# Mutating a minibinder against an archaeal DUF4443 protein

The target is a DUF4443 domain-containing protein from Archaea.

Target sequence: MVGNLANFTKIDVLRCLLRIEKPVSRSELSETLNLGEGTIRSILDILKKNNFLESNKKGHYLSQKGNNIVKKIRSKIDIKEIDLAGVFPDKKKIAADIRNPKIISKSHIVLRDVAVKNGADGALILNYDGKLKVSDFDEEQDFKDIENKFDLNKNDIVVVAYADSYKLAEHGALAIAVELNNGLKEIMQKF

Starting binder, 65 residues: MRKNEKILKKFKKELKNLKKKNKKISKRKLNLLLDIAEFAVYQAGSEEEATEAMERIVKKFLKEA

Co-folded model of the target and the binder:
């Protein structure tokens, strides 16, 4: 079980797991995830202990169990870097489509706090019912640039987290996703 | 493109002044309003449209305070 270690969290384990699509080195993961190589080694050890990861001469790759769990995760969330011209122009932004969210009872401000607690500068929470709208507000705004990035379903929640780095923004977005989806929360407990 | 930057700066300054004058507005609420202001400027077709949208959002937010 992953506790709160000095240099990374369970969110970093999730970030790493999602990046292993073909054999990959520690150095590549370190650069991609913006984490030190020692930290990556610790994360890879956790993934191996869970039987999600195998290694050979070409690098680290997902086991069959690892592939199955990644497929399950990706059925619940679609997450990507996004460029929204004019919006927080000096910040990096991560958008996530959270499918089948469990919780409607949590307010925008509470979910934003989750992102901030996990390293983001802030987050915007959008509800989808044929059109994206700011959570808790019935305001007519055009979010078509965000809508066009995802295959949205009714009742999906879209998070746009921002920070000085993609790493920090991704921490914010994923923290909200884990809060809103019990399946993701259960998977996170395995780390 | 930064054409709405002056509008956004003016609005952020006004929101911060509103918080100074109205202690019911918490720091958390201010930060949420600043996020919404950023996205409202992204969506606005005119300065008038942006101003009207932000007035509605602030009014609703204060009503729920």
């Amino acid at each position: 079980m992953v506790g709160n270690l000095a240099n990374f969290t369970k969110i970093d384990v999730l970030r790493c797991l999602l990046r292993i699509e073909k054999p990959v080195s520690r150095s590549e993961l370190s650069e991609t995830l913006n984490l030190g190589e020692g930290t990556i080694r610790s994360i890879l050890d956790i993934l191996k202990k869970n039987n999600f990861l195998e290694s050979n001469k070409k690098g680290h790759y997902l086991s069959q169990k690892g592939n199955n769990i990644v497929k399950k995760i990706r059925s619940k969330i679609d997450i990507k870097e996004i460029d929204l011209a004019g919006v927080f122009p000096d910040k990096k932004k991560i958008a996530a489509d959270i499918r089948n969210p469990k919780i409607i009872s949590k307010s925008h401000i509470v979910l934003r706090d989750v992102a901030v607690k996990n390293g983001a500068d802030g987050a915007l929470i959008l509800n989808y019912d044929g059109k994206l709208k700011v959570s808790d507000f019935d305001e007519e705004q055009d979010f078509k640039d965000i809508e066009n990035k995802f295959d949205l379903n009714k009742n999906d929640i879209v998070v746009v987290a921002y920070a000085d780095s993609y790493k920090l923004a991704e921490h914010g977005a994923l923290a909200i996703a884990v809060e809103l989806n019990n399946g993701l929360k259960e998977i996170m407990q395995k780390f | 493109m930064r054409k709405n930057e002056k509008i956004l700066k003016k609005f952020k300054k006004e929101l911060k002044n509103l918080k100074k004058k109205n202690k019911k507005i918490s720091k958390r609420k201010l930060n949420l309003l600043l996020d919404i202001a950023e996205f409202a400027v992204y969506q606005a077709g005119s300065e008038e449209e942006a101003t009207e949208a932000m007035e509605r959002i602030v009014k609703k937010f204060l009503k729920e305070a």

Every structure and binding effect here is a computed prediction, and nothing has been measured.

Mutant 1. The binder's Asp35 salt-bridges to target Arg112, hydrogen-bonds to Tyr162 and touches Phe88, while its Ala53 has no steady contact. How do D35E and A53P change predicted binding? Result: They leave it about as is. Glu35 keeps both polar links, so a longer acid seems acceptable, and Pro53 reaches target Gln141. The starting binder remains the best design so far.

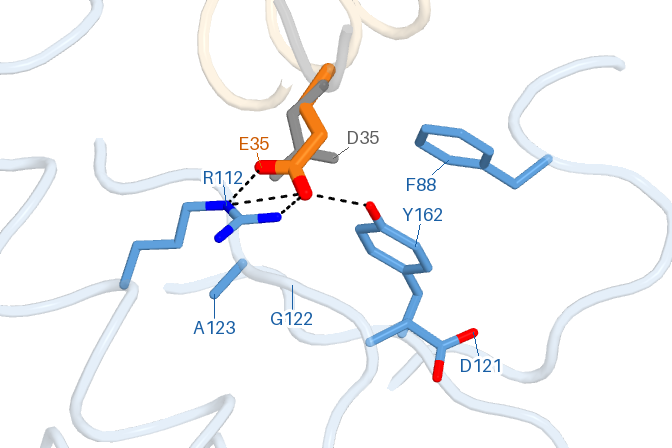
D35E near target Phe88, Arg112 and Tyr162, with the old side chain gray, the new one orange and target residues blue. Only one of the repeated predictions is pictured each time, with dashes for its possible hydrogen bonds; the discussion ignores those that don't recur across predictions.

Mutant 2. Binder Ile36 rests on target Val134 and Phe137, and binder Tyr42 meets Ala85 and Val87 and hydrogen-bonds to Asp145. What's the predicted effect of I36F with Y42L? Result: Neutral. Phe36 adds target His108 and Asp136, but Leu42 gives up the hydrogen bond. Gains and losses may cancel, and neither mutation is kept.

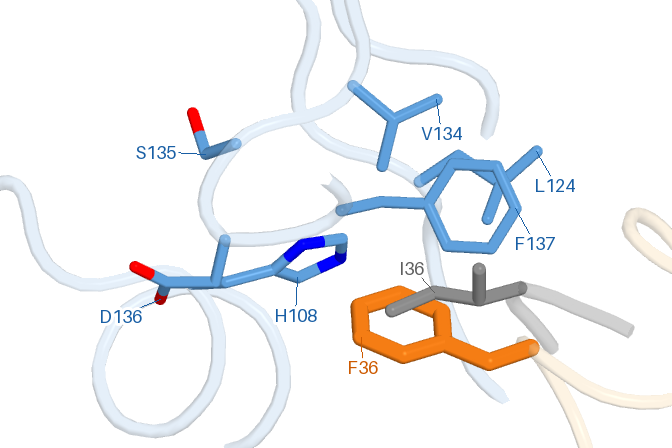
I36F beside target His108, Val134, Asp136 and Phe137.

Mutant 3. Binder Gln43 lies against target Asp142 and hydrogen-bonds to its backbone. Is Q43L enhancing, neutral or detrimental for modelled affinity? Result: Enhancing, and this becomes the best design so far. Leu43 takes over from binder Phe39 in contacting target Phe143. Covering that ring with a nonpolar side chain is probably worth more than the lost hydrogen bond.

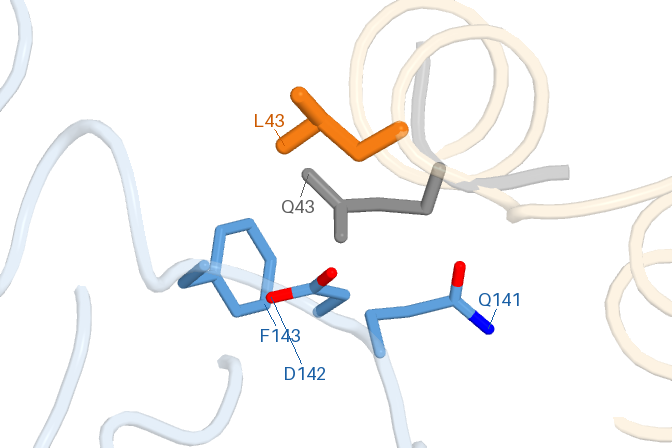
Q43L with target Gln141, Asp142 and Phe143.

Mutant 4. Binder Glu38 touches target Val87 and Phe88 and hydrogen-bonds to the Phe88 backbone, while binder Arg56 pairs with Glu139. What do E38F and R56D do to predicted binding? Result: They erode it severely. The binder cannot be placed reliably, so there are no new contacts to read. Phenylalanine cannot make that side-chain hydrogen bond, and Asp56 could repel target Glu139, so either may be responsible.

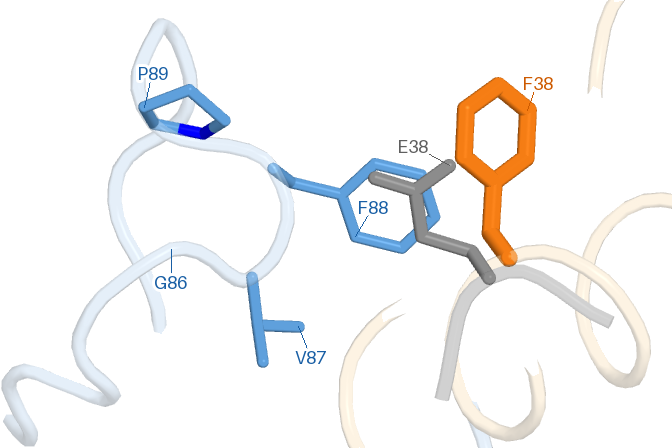
E38F and the target loop from Gly86 to Pro89.

Mutant 5. In the best design so far, binder Tyr42 covers target Ala85, Gly86 and Val87, hydrogen-bonding to the Ala85 backbone. What's the expected effect of Y42F? Result: Neutral. Phe42 lets go of Ala85 but stays on the other two, suggesting that the hydroxyl contributes little. The design keeps Tyr42.

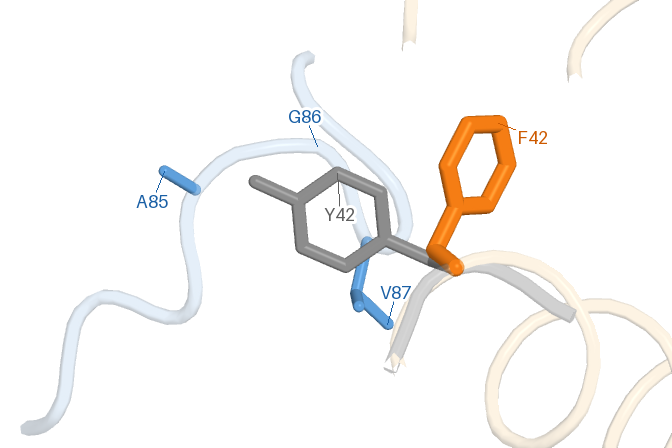
Y42F beside target Ala85, Gly86 and Val87.

Mutant 6. Binder Glu38 holds the target's Phe88 backbone, and binder Lys60 hydrogen-bonds to the Asp136 backbone and leans on Phe137. How do E38D and K60T classify for predicted affinity? Result: Strongly detrimental. Asp38 and Thr60 still touch their phenylalanines, but both hydrogen bonds disappear. Aspartate may be too short to reach the backbone, though this pair cannot separate the two losses.

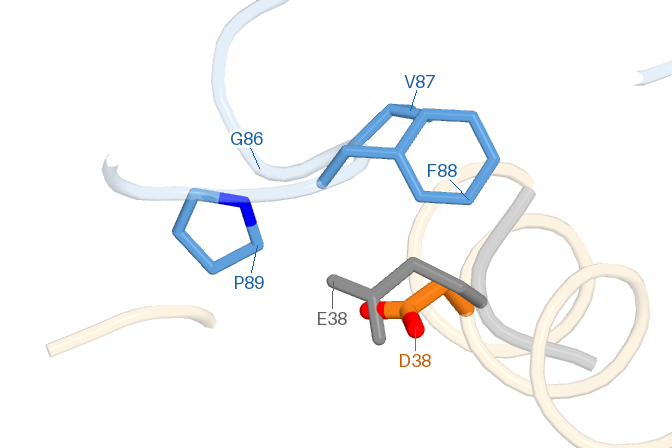
E38D near target Val87 and Phe88.

Mutant 7. Binder Phe39 nestles among target Leu84, Val87, Phe88, Leu124 and Val160, and binder Leu43 meets Phe143. How does modelled binding respond to F39L with L43A? Result: It stays about level. Leu39 touches only Leu124 and Phe143, while Ala43 meets Gln141, Asp142 and Phe143. The smaller pair may settle in differently, but the contacts don't explain why it costs so little. Neither is kept.

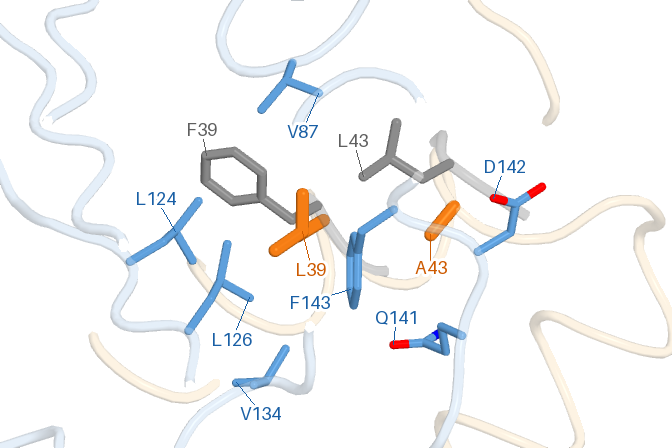
F39L and L43A among target Val87, Leu124, Gln141, Asp142 and Phe143.

Mutant 8. Binder Lys60 contacts target Phe137 and the Asp136 backbone. What effect is K60E predicted to have? Result: Neutral, and the lysine stays. Glu60 loses the hydrogen bond but still lies on Phe137. Since even a charge reversal is tolerated, E38D becomes the likelier cause of the drop in mutant 6.

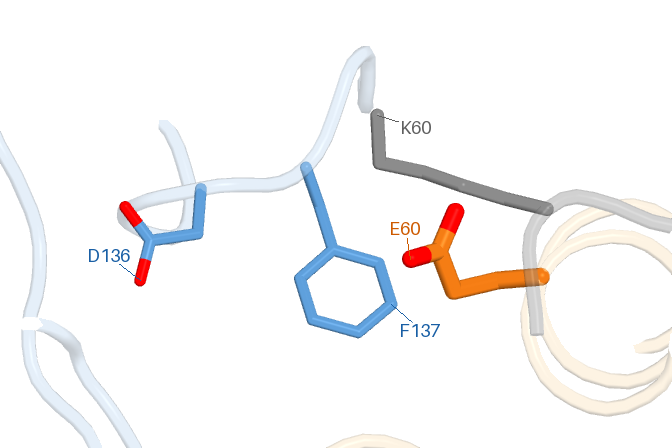
K60E next to target Asp136 and Phe137.

Mutant 9. Binder Tyr42 spans target Ala85 to Val87, and binder Glu64 only grazes Asp136. Do Y42M and E64K enhance computed affinity, harm it or neither? Result: They enhance it greatly, and both join Leu43 in the best design so far. Met42 lies on Gly86 and Val87, and Lys64 hydrogen-bonds to the Asp136 backbone. Binder Asp35 also gains a bond to the target's Ala123 backbone. Flexible methionine may fit the loop better, and lysine may suit the acidic stretch around Asp136, but neither is tested alone.

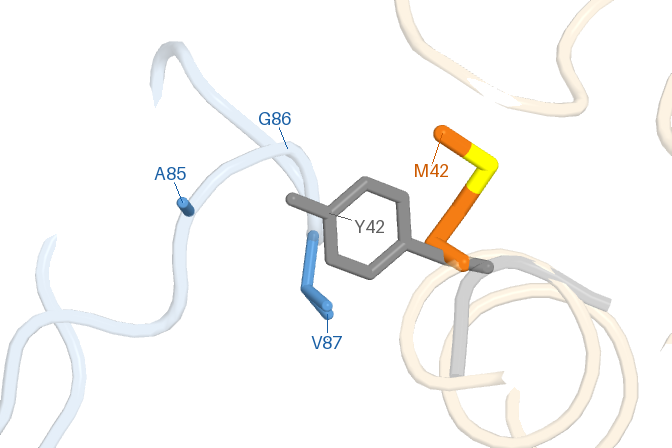
Y42M with target Ala85, Gly86 and Val87.

Mutant 10. Binder Lys60 now rests on target Phe137 and salt-bridges to Asp138. How does K60R alter predicted binding? Result: It leaves it much the same. Arg60 stays on Phe137 and pairs with Glu139 instead, apparently an even trade. Lys60 is retained.

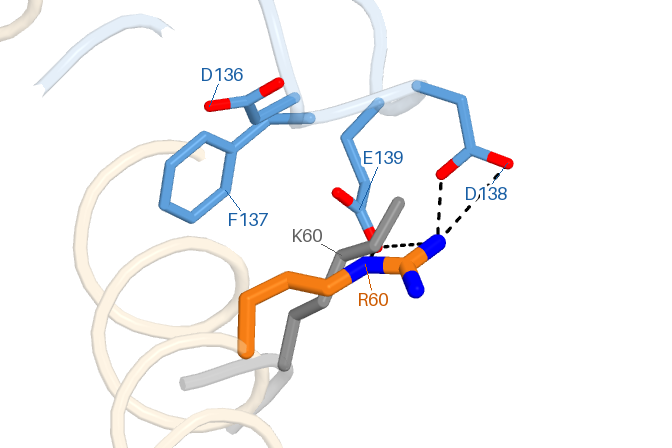
K60R alongside target Phe137, Asp138 and Glu139.

Mutant 11. Binder Arg28 touches target Ile109 and salt-bridges to Asp113, while binder Phe61 just brushes Phe137. What's the modelled effect of R28Y plus F61Y? Result: Neutral, so neither is adopted. Tyr28 makes only faint contact, Tyr61 settles onto Phe137, and binder Lys64 loses its hydrogen bond. Either the lost polar links matter little or the added packing offsets them.

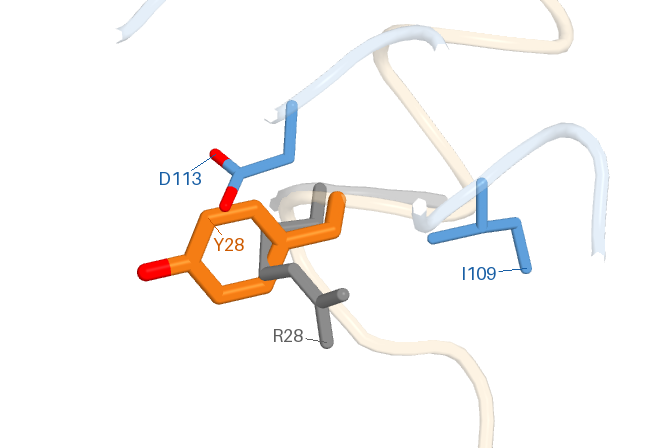
R28Y near target Ile109 and Asp113.

Mutant 12. Binder Arg28 pairs with target Asp113, and binder Phe39 fills the pocket of Leu84, Val87, Phe88, Leu124, Val160 and Tyr162. How would you classify R28E with F39Y for predicted affinity? Result: Strongly detrimental. Glu28 keeps only Ile109, Tyr39 loses Val160 and Tyr162, and binder Met42 comes off the target loop. A hydroxyl in a greasy pocket and an acid near Asp113 are both plausible causes.

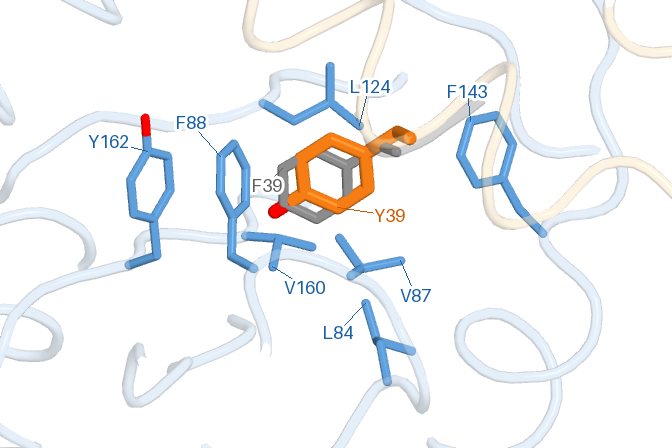
F39Y among target Leu84, Val87, Phe88, Leu124, Val160 and Tyr162.

Mutant 13. Binder Arg28 sits by target Ile109 and Asp113. What does R28K do to expected binding? Result: It leaves it as is. Lys28 reproduces both the packing and the salt bridge, so either long, positive side chain seems to serve. Arg28 stays.

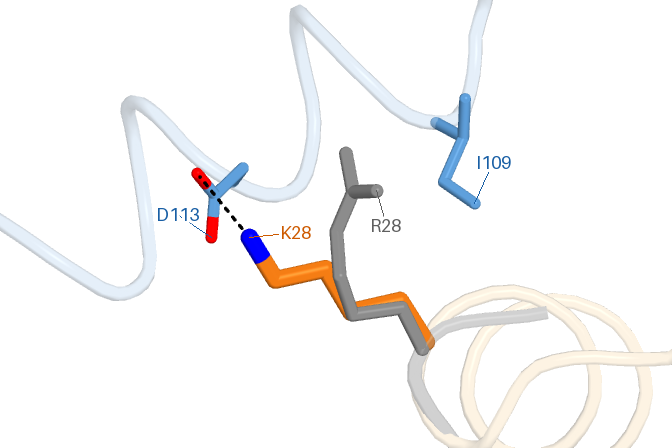
R28K beside target Ile109 and Asp113.

Mutant 14. Binder Ile36 contacts target His108, Val134 and Phe137, and binder Phe39 occupies the pocket around Leu124. What's the predicted effect of I36H with F39L? Result: Negative. His36 loses His108, and Leu39 meets just Val87, Leu124 and Phe143. F39L was tolerated in mutant 7, which casts suspicion on polar histidine in a nonpolar patch, although the rest of that binder was different.

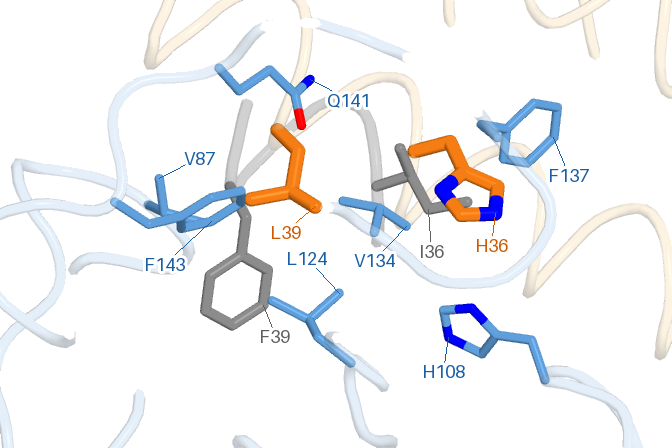
I36H and F39L with target Val87, His108, Leu124, Val134, Phe137 and Phe143.

Mutant 15. Binder Leu43 now reaches target Leu84, Val87, Phe143 and Ile146. Is L43M computed to be enhancing, neutral or detrimental? Result: Neutral. Met43 touches the same residues, suggesting that nonpolar character matters more here than exact shape. Leucine is kept.

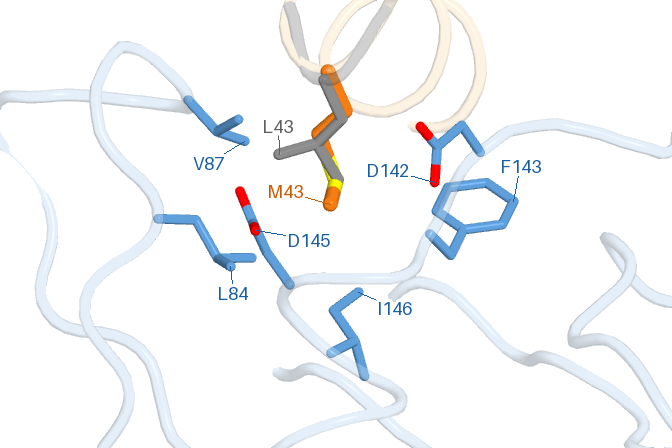
L43M among target Leu84, Val87, Phe143 and Ile146.

Mutant 16. Binder Ala40 scarcely reaches target Gln141 and Phe143. How does A40I change predicted binding? Result: It boosts it, and Ile40 joins the best design so far. The larger side chain presses against Val134 and Gln141, probably filling space that alanine leaves empty. The gain comes even though binder Leu43 loses touch with target Leu84 and Ile146.

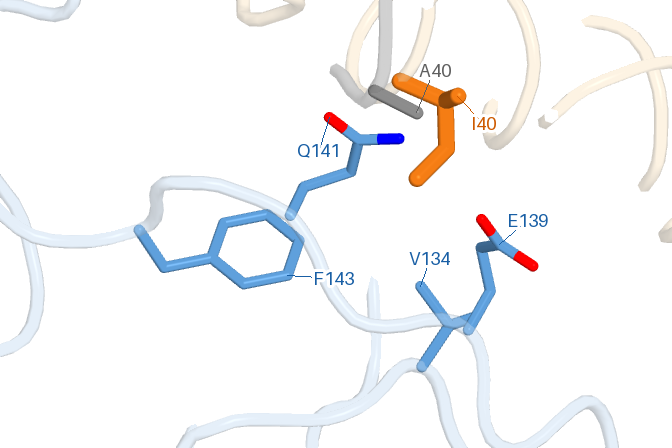
A40I near target Val134, Gln141 and Phe143.

Mutant 17. Binder Met42 lies on target Gly86 and Val87, and binder Arg56 salt-bridges to Glu139. What's the expected effect of M42N with R56T? Result: Negative. Asn42 adds a hydrogen bond to the Gly86 backbone, but Thr56 touches Glu139 without a salt bridge, and binder Ile40 slips off target Val134. The lost charge pair or the more polar residue at 42 could explain it.

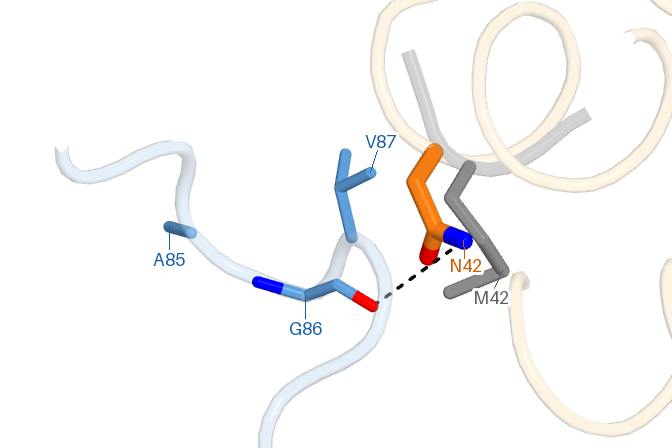
M42N beside target Ala85, Gly86 and Val87.

The best design overall is mutant 16, carrying A40I, Y42M, Q43L and E64K. It is predicted to bind far better than the start, with a confidently modelled interface.

Final binder: MRKNEKILKKFKKELKNLKKKNKKISKRKLNLLLDIAEFIVMLAGSEEEATEAMERIVKKFLKKA

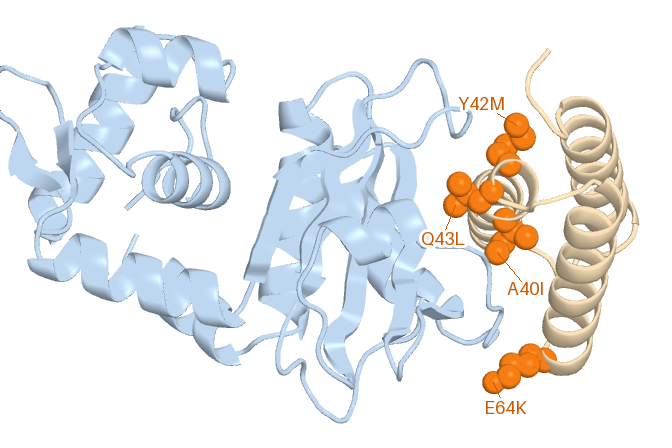
The final complex, with the target pale blue, the binder pale orange and side chains that differ from the start as orange spheres.

So what does this target want? The predictions favor a nonpolar face on the binder's second helix: Ile36 against target Val134 and Phe137, Phe39 in the Leu124 pocket, Ile40 on Val134 and Leu43 on Phe143. The gains at 40 and 43 are the clearest, since each comes from a single mutation, and methionine also serves at 43. Met42 and Lys64 earn their credit only as a pair, and Lys64 has no steady contact in the final model.

Around that face, the models favor an acid at binder position 35 for target Arg112 and Tyr162, Glu38 for the Phe88 backbone, and positive side chains at 28 and 56 facing Asp113 and Glu139. Position 60 is forgiving. The changes to avoid, each seen only alongside another mutation, are replacing Glu38 or Arg56, putting an acid at 28, and introducing His36, Tyr39 or Asn42.